Scientist: The target is an F-box associated domain-containing protein from Caenorhabditis remanei, with this sequence: MLFDLQLEFEKLTISLNSKSDKFLFNQISNKFGLVEDLRISPSWHPGFSPVFTSWPQKIIIMNSAWFTLESLLACPCTRIKLGCSPLGDKDVDEILQKWKAGGFPYLEYLFVEGESISNRWNRWMVIQTDDVSKKATIHTDYKRIEISVTPFD

The starting binder is this nanobody, numbered sequentially along its chain: QVQLVESGGGSVQAGGSLRLSCAASGVTFSLQRMGWFRQAPGKQREFVAAISWDARITYYADSVKGRFTITRDNAKNTMYLQMDSLKPEDTAVYYCNAYDLSDWRPVYDYWGQGTQVTVSS

Modelled complex:
Amino acid sequence: MLFDLQLEFEKLTISLNSKSDKFLFNQISNKFGLVEDLRISPSWHPGFSPVFTSWPQKIIIMNSAWFTLESLLACPCTRIKLGCSPLGDKDVDEILQKWKAGGFPYLEYLFVEGESISNRWNRWMVIQTDDVSKKATIHTDYKRIEISVTPFD
Amino acid sequence: QVQLVESGGGSVQAGGSLRLSCAASGVTFSLQRMGWFRQAPGKQREFVAAISWDARITYYADSVKGRFTITRDNAKNTMYLQMDSLKPEDTAVYYCNAYDLSDWRPVYDYWGQGTQVTVSS
């Protein structure tokens, strides 16, 4: 695992391929609030169950098999990318319903790719919050959904 | 400049095997999520297989599970599709696909030119 020790954490990349990587994750997770961009690039990791005690501004989890709907519901990040996710269409719909009702006030971008996401080739739709303060553009394609939030002009 | 170049296509009889290769350049290959798609004449392009950047997670279309195996060699910047027990229904142009999730640029799909696979009865 390559682990950068720079303390003005514009960008931090973590690989979670071993038991020592798990311990290191747990040691530093309370400092993620100092990080602008966190990229987690583990592949498969049996028994991995991290607890986030703080969150970066933006997070990319390239292999997110361990990142549950519960974790996503608790995530205050402005931008989120989840690759190889266990999440399906219904999970994303739950996130969107909460967003429409005023949840996730800092969310600007959510990308989810995974086997349980439906193939809806190059489809676009727009939704808005119930209070009509924000809109979200939703783009679906092969096994992925991309959500971009903008305020109304 | 990103390039994906497929090779290894050809004609075989039903029950035969082929191995497709996709050589990539102009990208950091180890950061790419890679896949194979195919398109038969008059049909939409369809998913065949995908592999994570570290090769630990693979997905397969139901129609090819157990017959096709996707692999990658990051040291050679190459992805492979081993196709066994080929059927006439596997006849199509096979396309290599790649995209990068590792930064905040908009997700963009790269495509190869395609390689023809023909399976005769």
């Amino acid at each position: 695992m390559l682990f950068d020790l720079q303390l003005e954490f514009e960008k931090l990349t973590i690989s979670l391929n071993s038991k020592s990587d798990k311990f290191l994750f747990n040691q530093i997770s309370n400092k993620f609030g100092l990080v602008e961009d966190l990229r987690i690039s583990p592949s498969w990791h049996p028994g991995f169950s991290p607890v986030f005690t703080s969150w970066p501004q933006k997070i990319i989890i390239m292999n997110s098999a361990w990142f549950t709907l519960e974790s996503l519901l608790a995530c205050p990040c402005t931008r989120i990318k989840l690759g190889c996710s266990p999440l399906g269409d219904k999970d994303v719909d739950e996130i969107l319903q909460k967003w429409k009702a005023g949840g996730f006030p800092y969310l600007e971008y959510l990308f989810v790719e995974g086997e349980s996401i439906s193939n809806r080739w190059n489809r676009w739709m727009v939704i808005q919050t119930d209070d009509v303060s924000k809109k979200a553009t939703i783009h679906t394609d092969y096994k992925r959904i991309e959500i971009s939030v903008t305020p109304f002009d | 400049q990103v390039q994906l170049v497929e090779s290894g296509g050809g004609s075989v009889q039903a029950g035969g095997s082929l191995r497709l290769s996709c050589a990539a350049s102009g990208v950091t290959f180890s950061l790419q999520r890679m896949g194979w798609f195919r398109q038969a004449p008059g049909k939409q392009r369809e998913f065949v297989a995908a592999i994570s950047w570290d090769a630990r997670i693979t997905y397969y279309a139901d129609s090819v599970k157990g017959r096709f195996t996707i692999t990658r060699d990051n040291a050679k910047n190459t992805m492979y599709l081993q196709m066994d027990s080929l059927k006439p229904e596997d006849t199509a142009v096979y396309y290599c696909n790649a995209y990068d999730l590792s930064d905040w640029r908009p997700v963009y799909d790269y495509w190869g030119q395609g390689t023809q696979v023909t399976v005769s009865s």

Colleague: All the structures and effects on binding we discuss are computed rather than measured.

Scientist: What happens to binding when the binder carries Tyr59 to Lys in CDR2?

Colleague: It is predicted to weaken. Lysine rests against target Glu115 as tyrosine does, but forms no salt bridge, and binder Ile57 leaves target Cys84. Two new hydrogen bonds elsewhere apparently don't compensate, so the starting nanobody remains the working design.

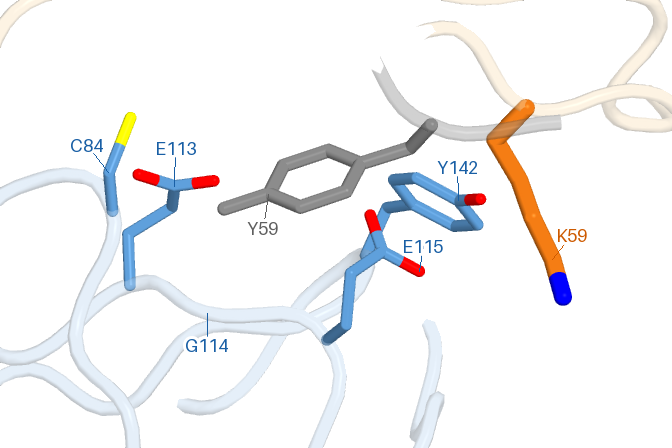
Tyr59 to Lys, with the old side chain gray, the new one orange, and target residues including Cys84, Glu115 and Tyr142 blue. The close-ups each come from a single predicted structure, whose polar contacts are dashed; the text goes by what most predictions agree on, which may be fewer bonds.

Scientist: Does Tyr59 to Glu push affinity up or down?

Colleague: Down, by prediction. Glutamate touches target Tyr142 but brings a negative charge near target Glu115, where the ring used to rest. Repulsion plausibly contributes, and binder Ile57 again loses its contact.

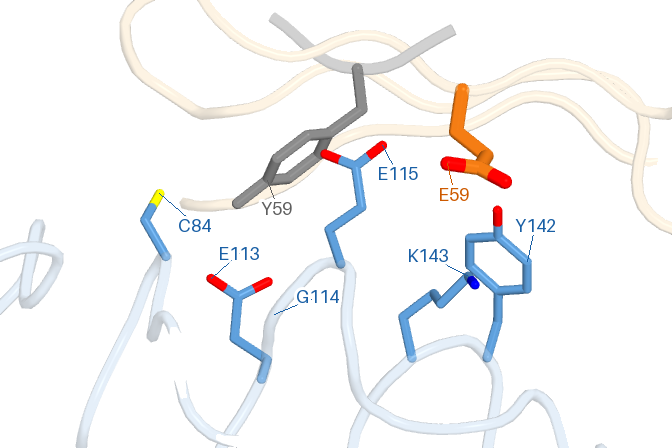
Tyr59 to Glu beside target Glu115, Tyr142 and Lys143.

Scientist: Would Ser52 to Lys in CDR2, with Tyr99 to Trp in CDR3, bind more poorly than the working design?

Colleague: Yes, that is the prediction. Both original residues only graze the target, whereas Lys52 meets target Cys84 and forms a salt bridge with Glu113, and Trp99 covers target Phe111, Glu113 and Arg144. Binder Arg33, Ile57 and Trp104 each lose some packing, so the added contacts may come at the expense of existing ones.

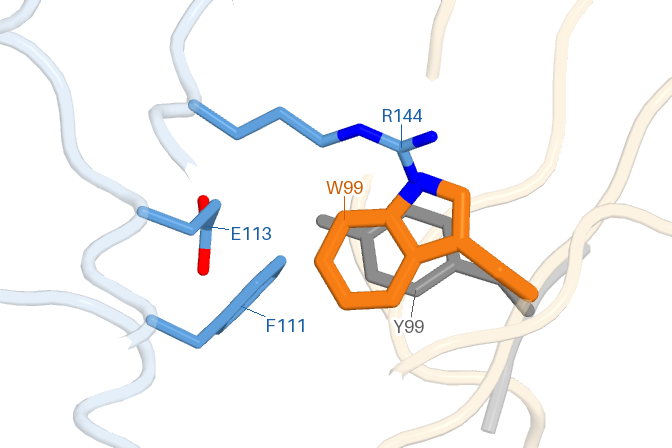
Tyr99 to Trp beside target Phe111, Glu113 and Arg144.

Scientist: What happens with Asp54 to Glu and Tyr59 to Asn, both in CDR2?

Colleague: Predicted binding deteriorates. Asp54 only brushes target Pro42, while Glu54 hydrogen-bonds to target Asn63, and Asn59 to target Glu115 and Tyr142. However, binder Arg33 and Ile57 lose packing. Exposed hydrogen bonds often gain little, since they replace bonds to water.

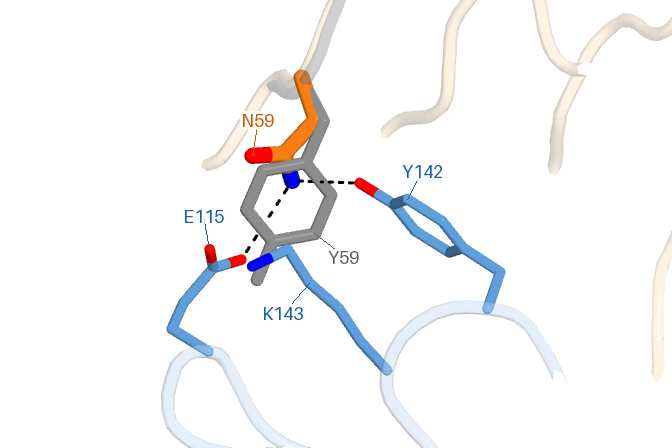
Tyr59 to Asn near target Glu115, Tyr142 and Lys143, with the old binder laid onto the new pose.

Scientist: Which way does Trp104 to Tyr in CDR3 move affinity?

Colleague: Up, in the prediction, and this becomes the working design. Tyrosine gives up a hydrogen bond to target Asp37 but keeps the packing against Asp37, Lys58, Ile59 and Ile60. It also reaches target Arg79, bonds to it through its own backbone, and hydrogen-bonds to the backbone of target Leu38. The smaller ring seems to fit these strands better. Elsewhere, binder Arg33 trades its salt bridge with target Glu113 for a bond to the backbone of target Tyr142.

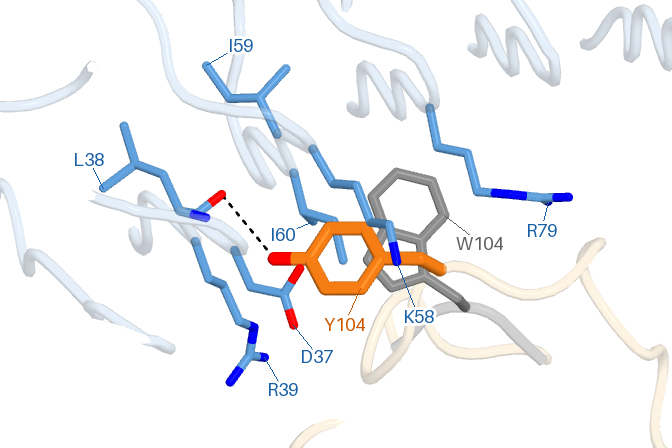
Trp104 to Tyr among target Asp37, Leu38, Lys58, Ile60 and Arg79.

Scientist: Is a design with Tyr99 to Glu and Leu101 to Ala, both in CDR3, a poorer binder?

Colleague: Yes, it is predicted to be far poorer. Glu99 forms a salt bridge with target Arg144 but loses the ring's contact with target Phe111. Leu101 lies against target Ile60, Lys81 and Phe111, a patch that alanine hardly reaches. Stripping this hydrophobic cover probably hurts, though I can't divide the blame between the substitutions.

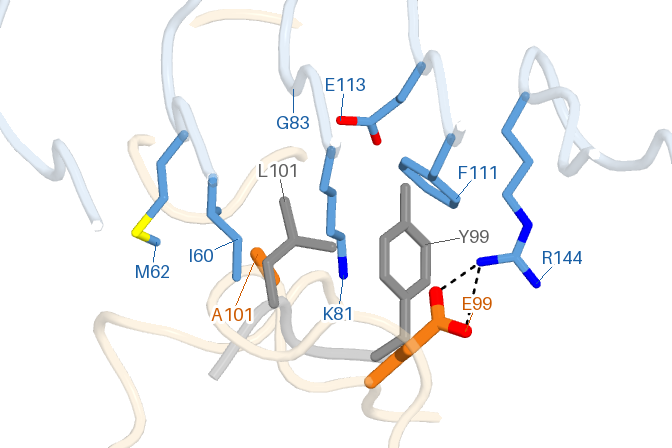
Leu101 to Ala and Tyr99 to Glu near target Ile60, Lys81, Phe111 and Arg144.

Scientist: How does binding respond to Asp103 to Gln and Pro106 to Val in the same loop?

Colleague: It is expected to weaken. Asp103 holds target Lys81 through a salt bridge and a backbone hydrogen bond, while glutamine finds no lasting partner. Valine keeps proline's contact with target Tyr109, but may leave the loop less rigid.

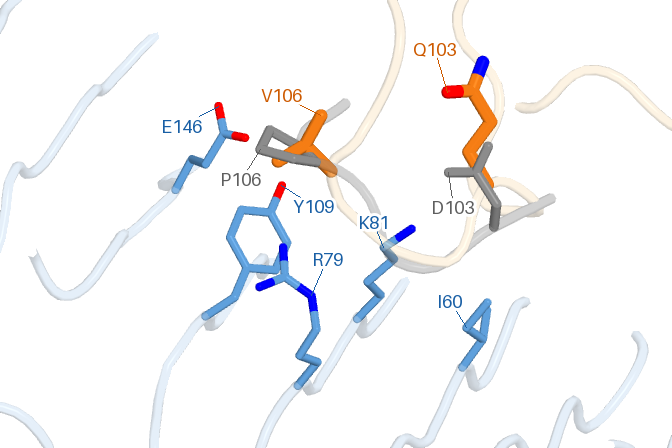
Pro106 to Val and Asp103 to Gln near target Arg79, Lys81 and Tyr109.

Scientist: Do Tyr99 to Pro and Tyr104 to Gln raise or lower affinity?

Colleague: They lower predicted affinity sharply. Proline loses the packing against target Phe111 and Arg144. Glutamine hydrogen-bonds to target Asp37 but loses the Leu38 bond and the packing against Ile59 and Arg79. Removing two rings likely leaves CDR3 fitting the strands loosely.

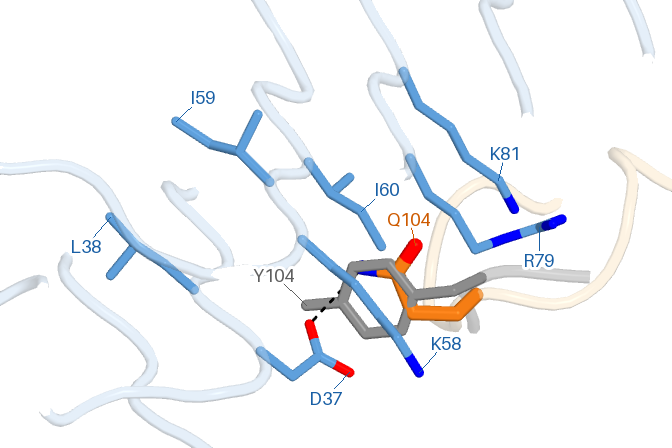
Tyr104 to Gln among target Asp37, Leu38, Ile59 and Arg79.

Scientist: Would Gln32 to Asn in CDR1, with Arg105 to Glu in CDR3, weaken binding?

Colleague: Yes, according to the prediction. Asn32 preserves the bond to the backbone of target Met62. Arg105 bonds to target Lys81 through its backbone, whereas Glu105 lies against target Arg79, Lys81 and Tyr109 and forms a salt bridge with Arg79. Meanwhile binder Asp103 loses both its links to Lys81, which may outweigh the new pairing.

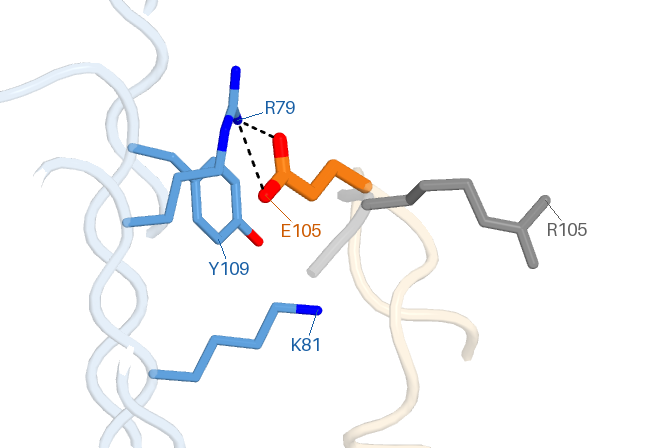
Arg105 to Glu beside target Arg79, Lys81 and Tyr109.

Scientist: What happens with Pro106 to Glu alone?

Colleague: Computed binding declines. Glutamate keeps the contact with target Tyr109 and adds a hydrogen bond to target Ser148, but sits near target Glu146. Charge repulsion and the loss of proline's backbone restraint are both plausible costs.

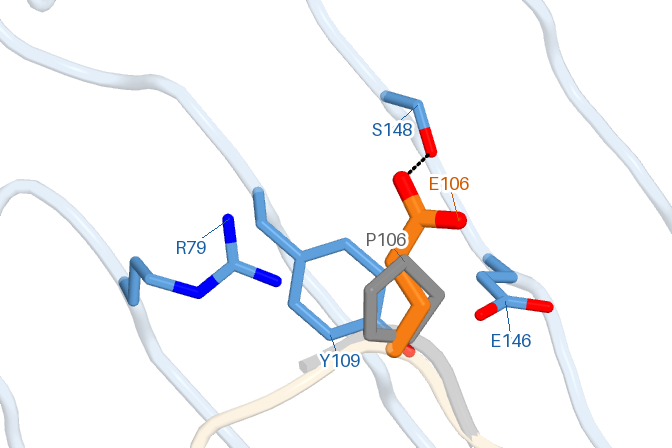
Pro106 to Glu beside target Tyr109, Glu146 and Ser148.

Scientist: Where does affinity go with Arg33 to Asp in CDR1 and Arg56 to Ser in CDR2?

Colleague: Far down, by prediction. In the working design, Arg33 bonds to the backbone of target Tyr142, while Arg56 only skims target Trp44. The variant can't be placed reliably on the target, so there are no new contacts to explain the drop.

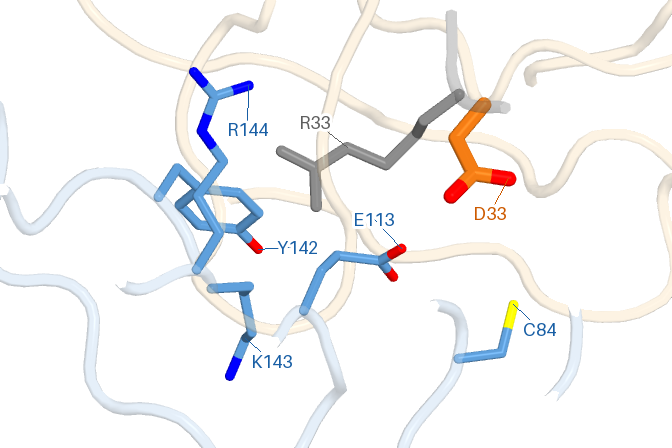
Arg33 to Asp near target Glu113, Tyr142 and Arg144, with the variant laid onto the earlier design's pose.

Scientist: Does Arg33 to Pro, by itself, bind more poorly than the working design?

Colleague: Yes, predicted binding is much weaker, and again the placement is uncertain. This substitution isolates position 33. Proline lacks arginine's reach toward target Tyr142 and may also distort the binder's backbone.

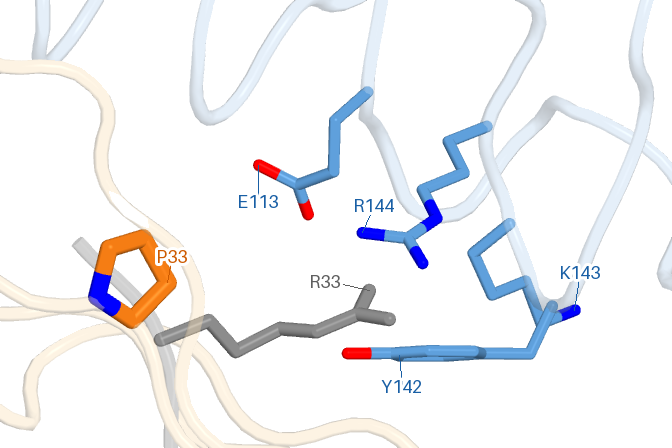
Arg33 to Pro near target Glu113, Tyr142 and Arg144.

Scientist: What do Asp54 to Tyr and Tyr59 to His do to binding?

Colleague: It is expected to stay about level. Tyr54 settles against target Pro42 and Asn63 and bonds to the Pro42 backbone, where aspartate makes little contact. His59 gives up most of tyrosine's contact with target Glu115, Tyr142 and Lys143. Gain and loss may cancel, and neither substitution is kept.

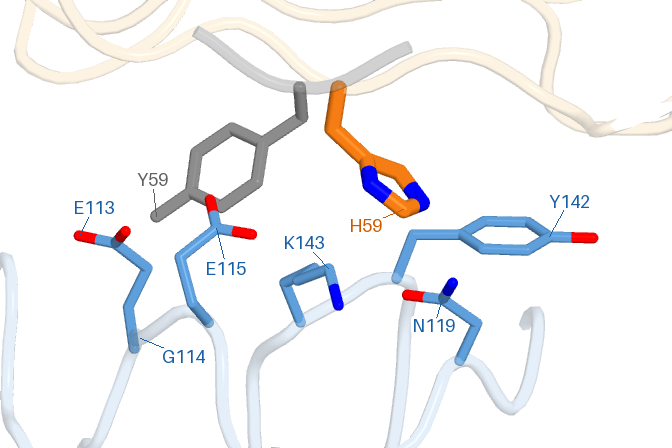
Tyr59 to His beside target Glu115, Tyr142 and Lys143.

Scientist: Do Asp103 to Glu and Tyr104 to Met push affinity up or down?

Colleague: Neither, the prediction suggests, so the working design stands. Glu103 keeps the backbone bond to target Lys81 without the salt bridge. Methionine still lies against target Asp37, Lys58, Ile59 and Ile60, but without tyrosine's hydrogen bonds. New links from binder Arg33 to target Glu113 and from binder Ser102 to target Arg39 may compensate.

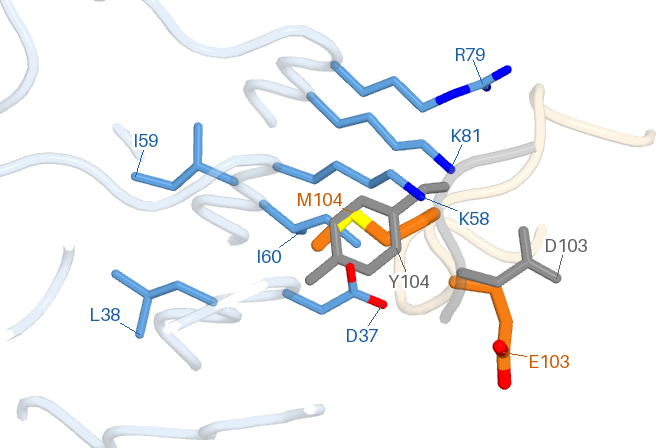
Tyr104 to Met and Asp103 to Glu near target Asp37, Lys58, Ile60 and Lys81.

Scientist: Is binding poorer with Tyr59 to Trp in CDR2 and Val107 to Ile in CDR3?

Colleague: No, it is predicted to be stronger, and both enter the working design. Isoleucine keeps valine's packing against target Lys81 and Phe111 and its backbone bonds to target Tyr109 and Glu146, while adding packing against Glu146. Trp59 touches target Lys143 but leaves Glu115 and Tyr142. Fuller packing at 107 is a plausible reason, though neither substitution is isolated.

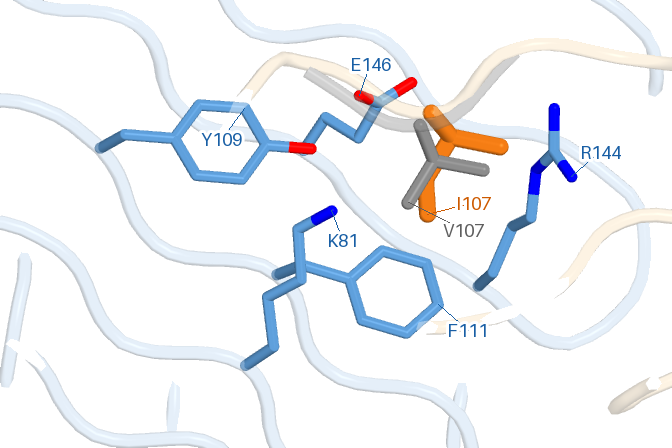
Val107 to Ile among target Lys81, Tyr109, Phe111 and Glu146.

Scientist: What happens when the binder carries Ser52 to Tyr and Trp59 to Tyr?

Colleague: Predicted binding improves, and both are carried forward. Ser52 has no stable partner, whereas Tyr52 reaches target Cys84 and Glu113. The restored Tyr59 exchanges target Lys143 for Glu115 and Tyr142, and binder Ile57 regains target Cys84. Together they seem to seat CDR2 more fully.

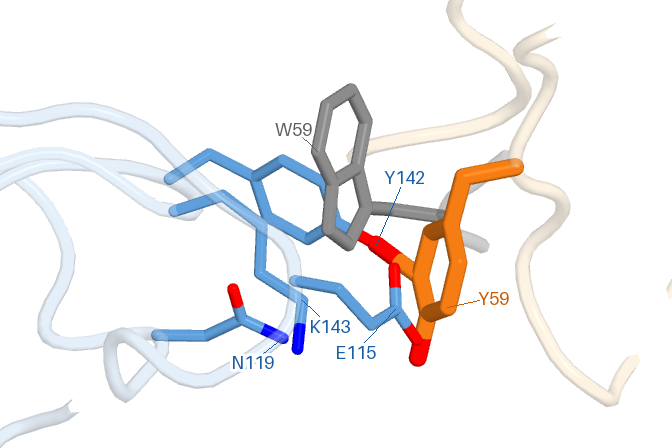
Trp59 to Tyr beside target Glu115, Tyr142 and Lys143.

Scientist: Which way does Tyr104 to Trp move affinity in this design?

Colleague: Steeply down, by prediction, so Tyr104 stays. Tryptophan bonds to target Asp37 and spreads onto Ile80, Lys81 and Tyr109, but lacks the bonds to Leu38 and Arg79. Binder Tyr99, Arg105 and Pro106 each lose a contact, suggesting that the larger ring unsettles the loop.

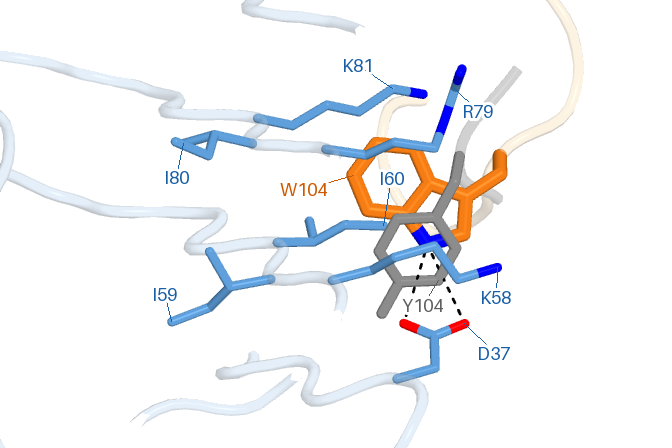
Tyr104 to Trp among target Asp37, Ile60, Arg79, Ile80 and Lys81.

Scientist: Which design is best overall?

Colleague: The one carrying Ser52 to Tyr, Trp104 to Tyr and Val107 to Ile. It is predicted to bind far better than the start, with a confidently modelled interface. Its sequence is: QVQLVESGGGSVQAGGSLRLSCAASGVTFSLQRMGWFRQAPGKQREFVAAIYWDARITYYADSVKGRFTITRDNAKNTMYLQMDSLKPEDTAVYYCNAYDLSDYRPIYDYWGQGTQVTVSS

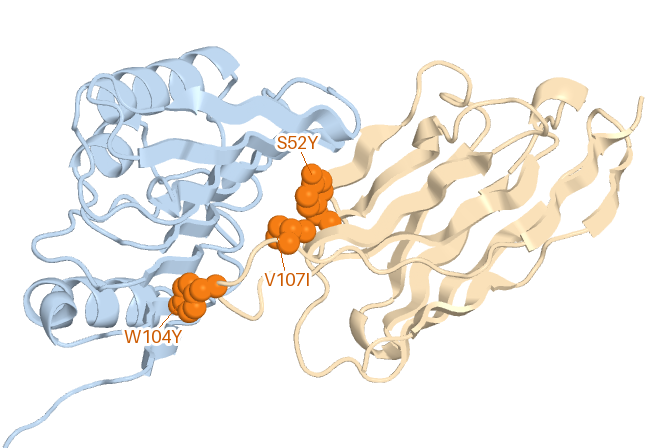
The whole final complex, with the target pale blue, the binder pale orange, and side chains that differ from the start as orange spheres.

Scientist: So what does this target want from a binder?

Colleague: The predictions favor a CDR3 fitted closely to the target's strands. The clearest preference is tyrosine over tryptophan at binder position 104, where it combines packing with a bond to the target's backbone, although methionine is tolerated alongside Glu103. Around target Ile60 and Phe111, they favor the binder's aromatic Tyr99 and hydrophobic Leu101 and Ile107, on evidence from paired substitutions. Binder Asp103 pairs with target Lys81, and the rigid Pro106 rests against target Tyr109.

Outside CDR3, they favor keeping binder Arg33 within reach of target Tyr142, with tyrosines at 52 and 59 covering target Cys84, Glu113 and Glu115. The binder's framework adds Phe37 and Phe47, against target Trp121 and Tyr142.

They disfavor acidic side chains at binder positions 59 and 106, next to target glutamates, as well as replacing Arg33 or stripping CDR3 of its hydrophobic side chains. An extra salt bridge or hydrogen bond is seldom predicted to help when it costs established packing.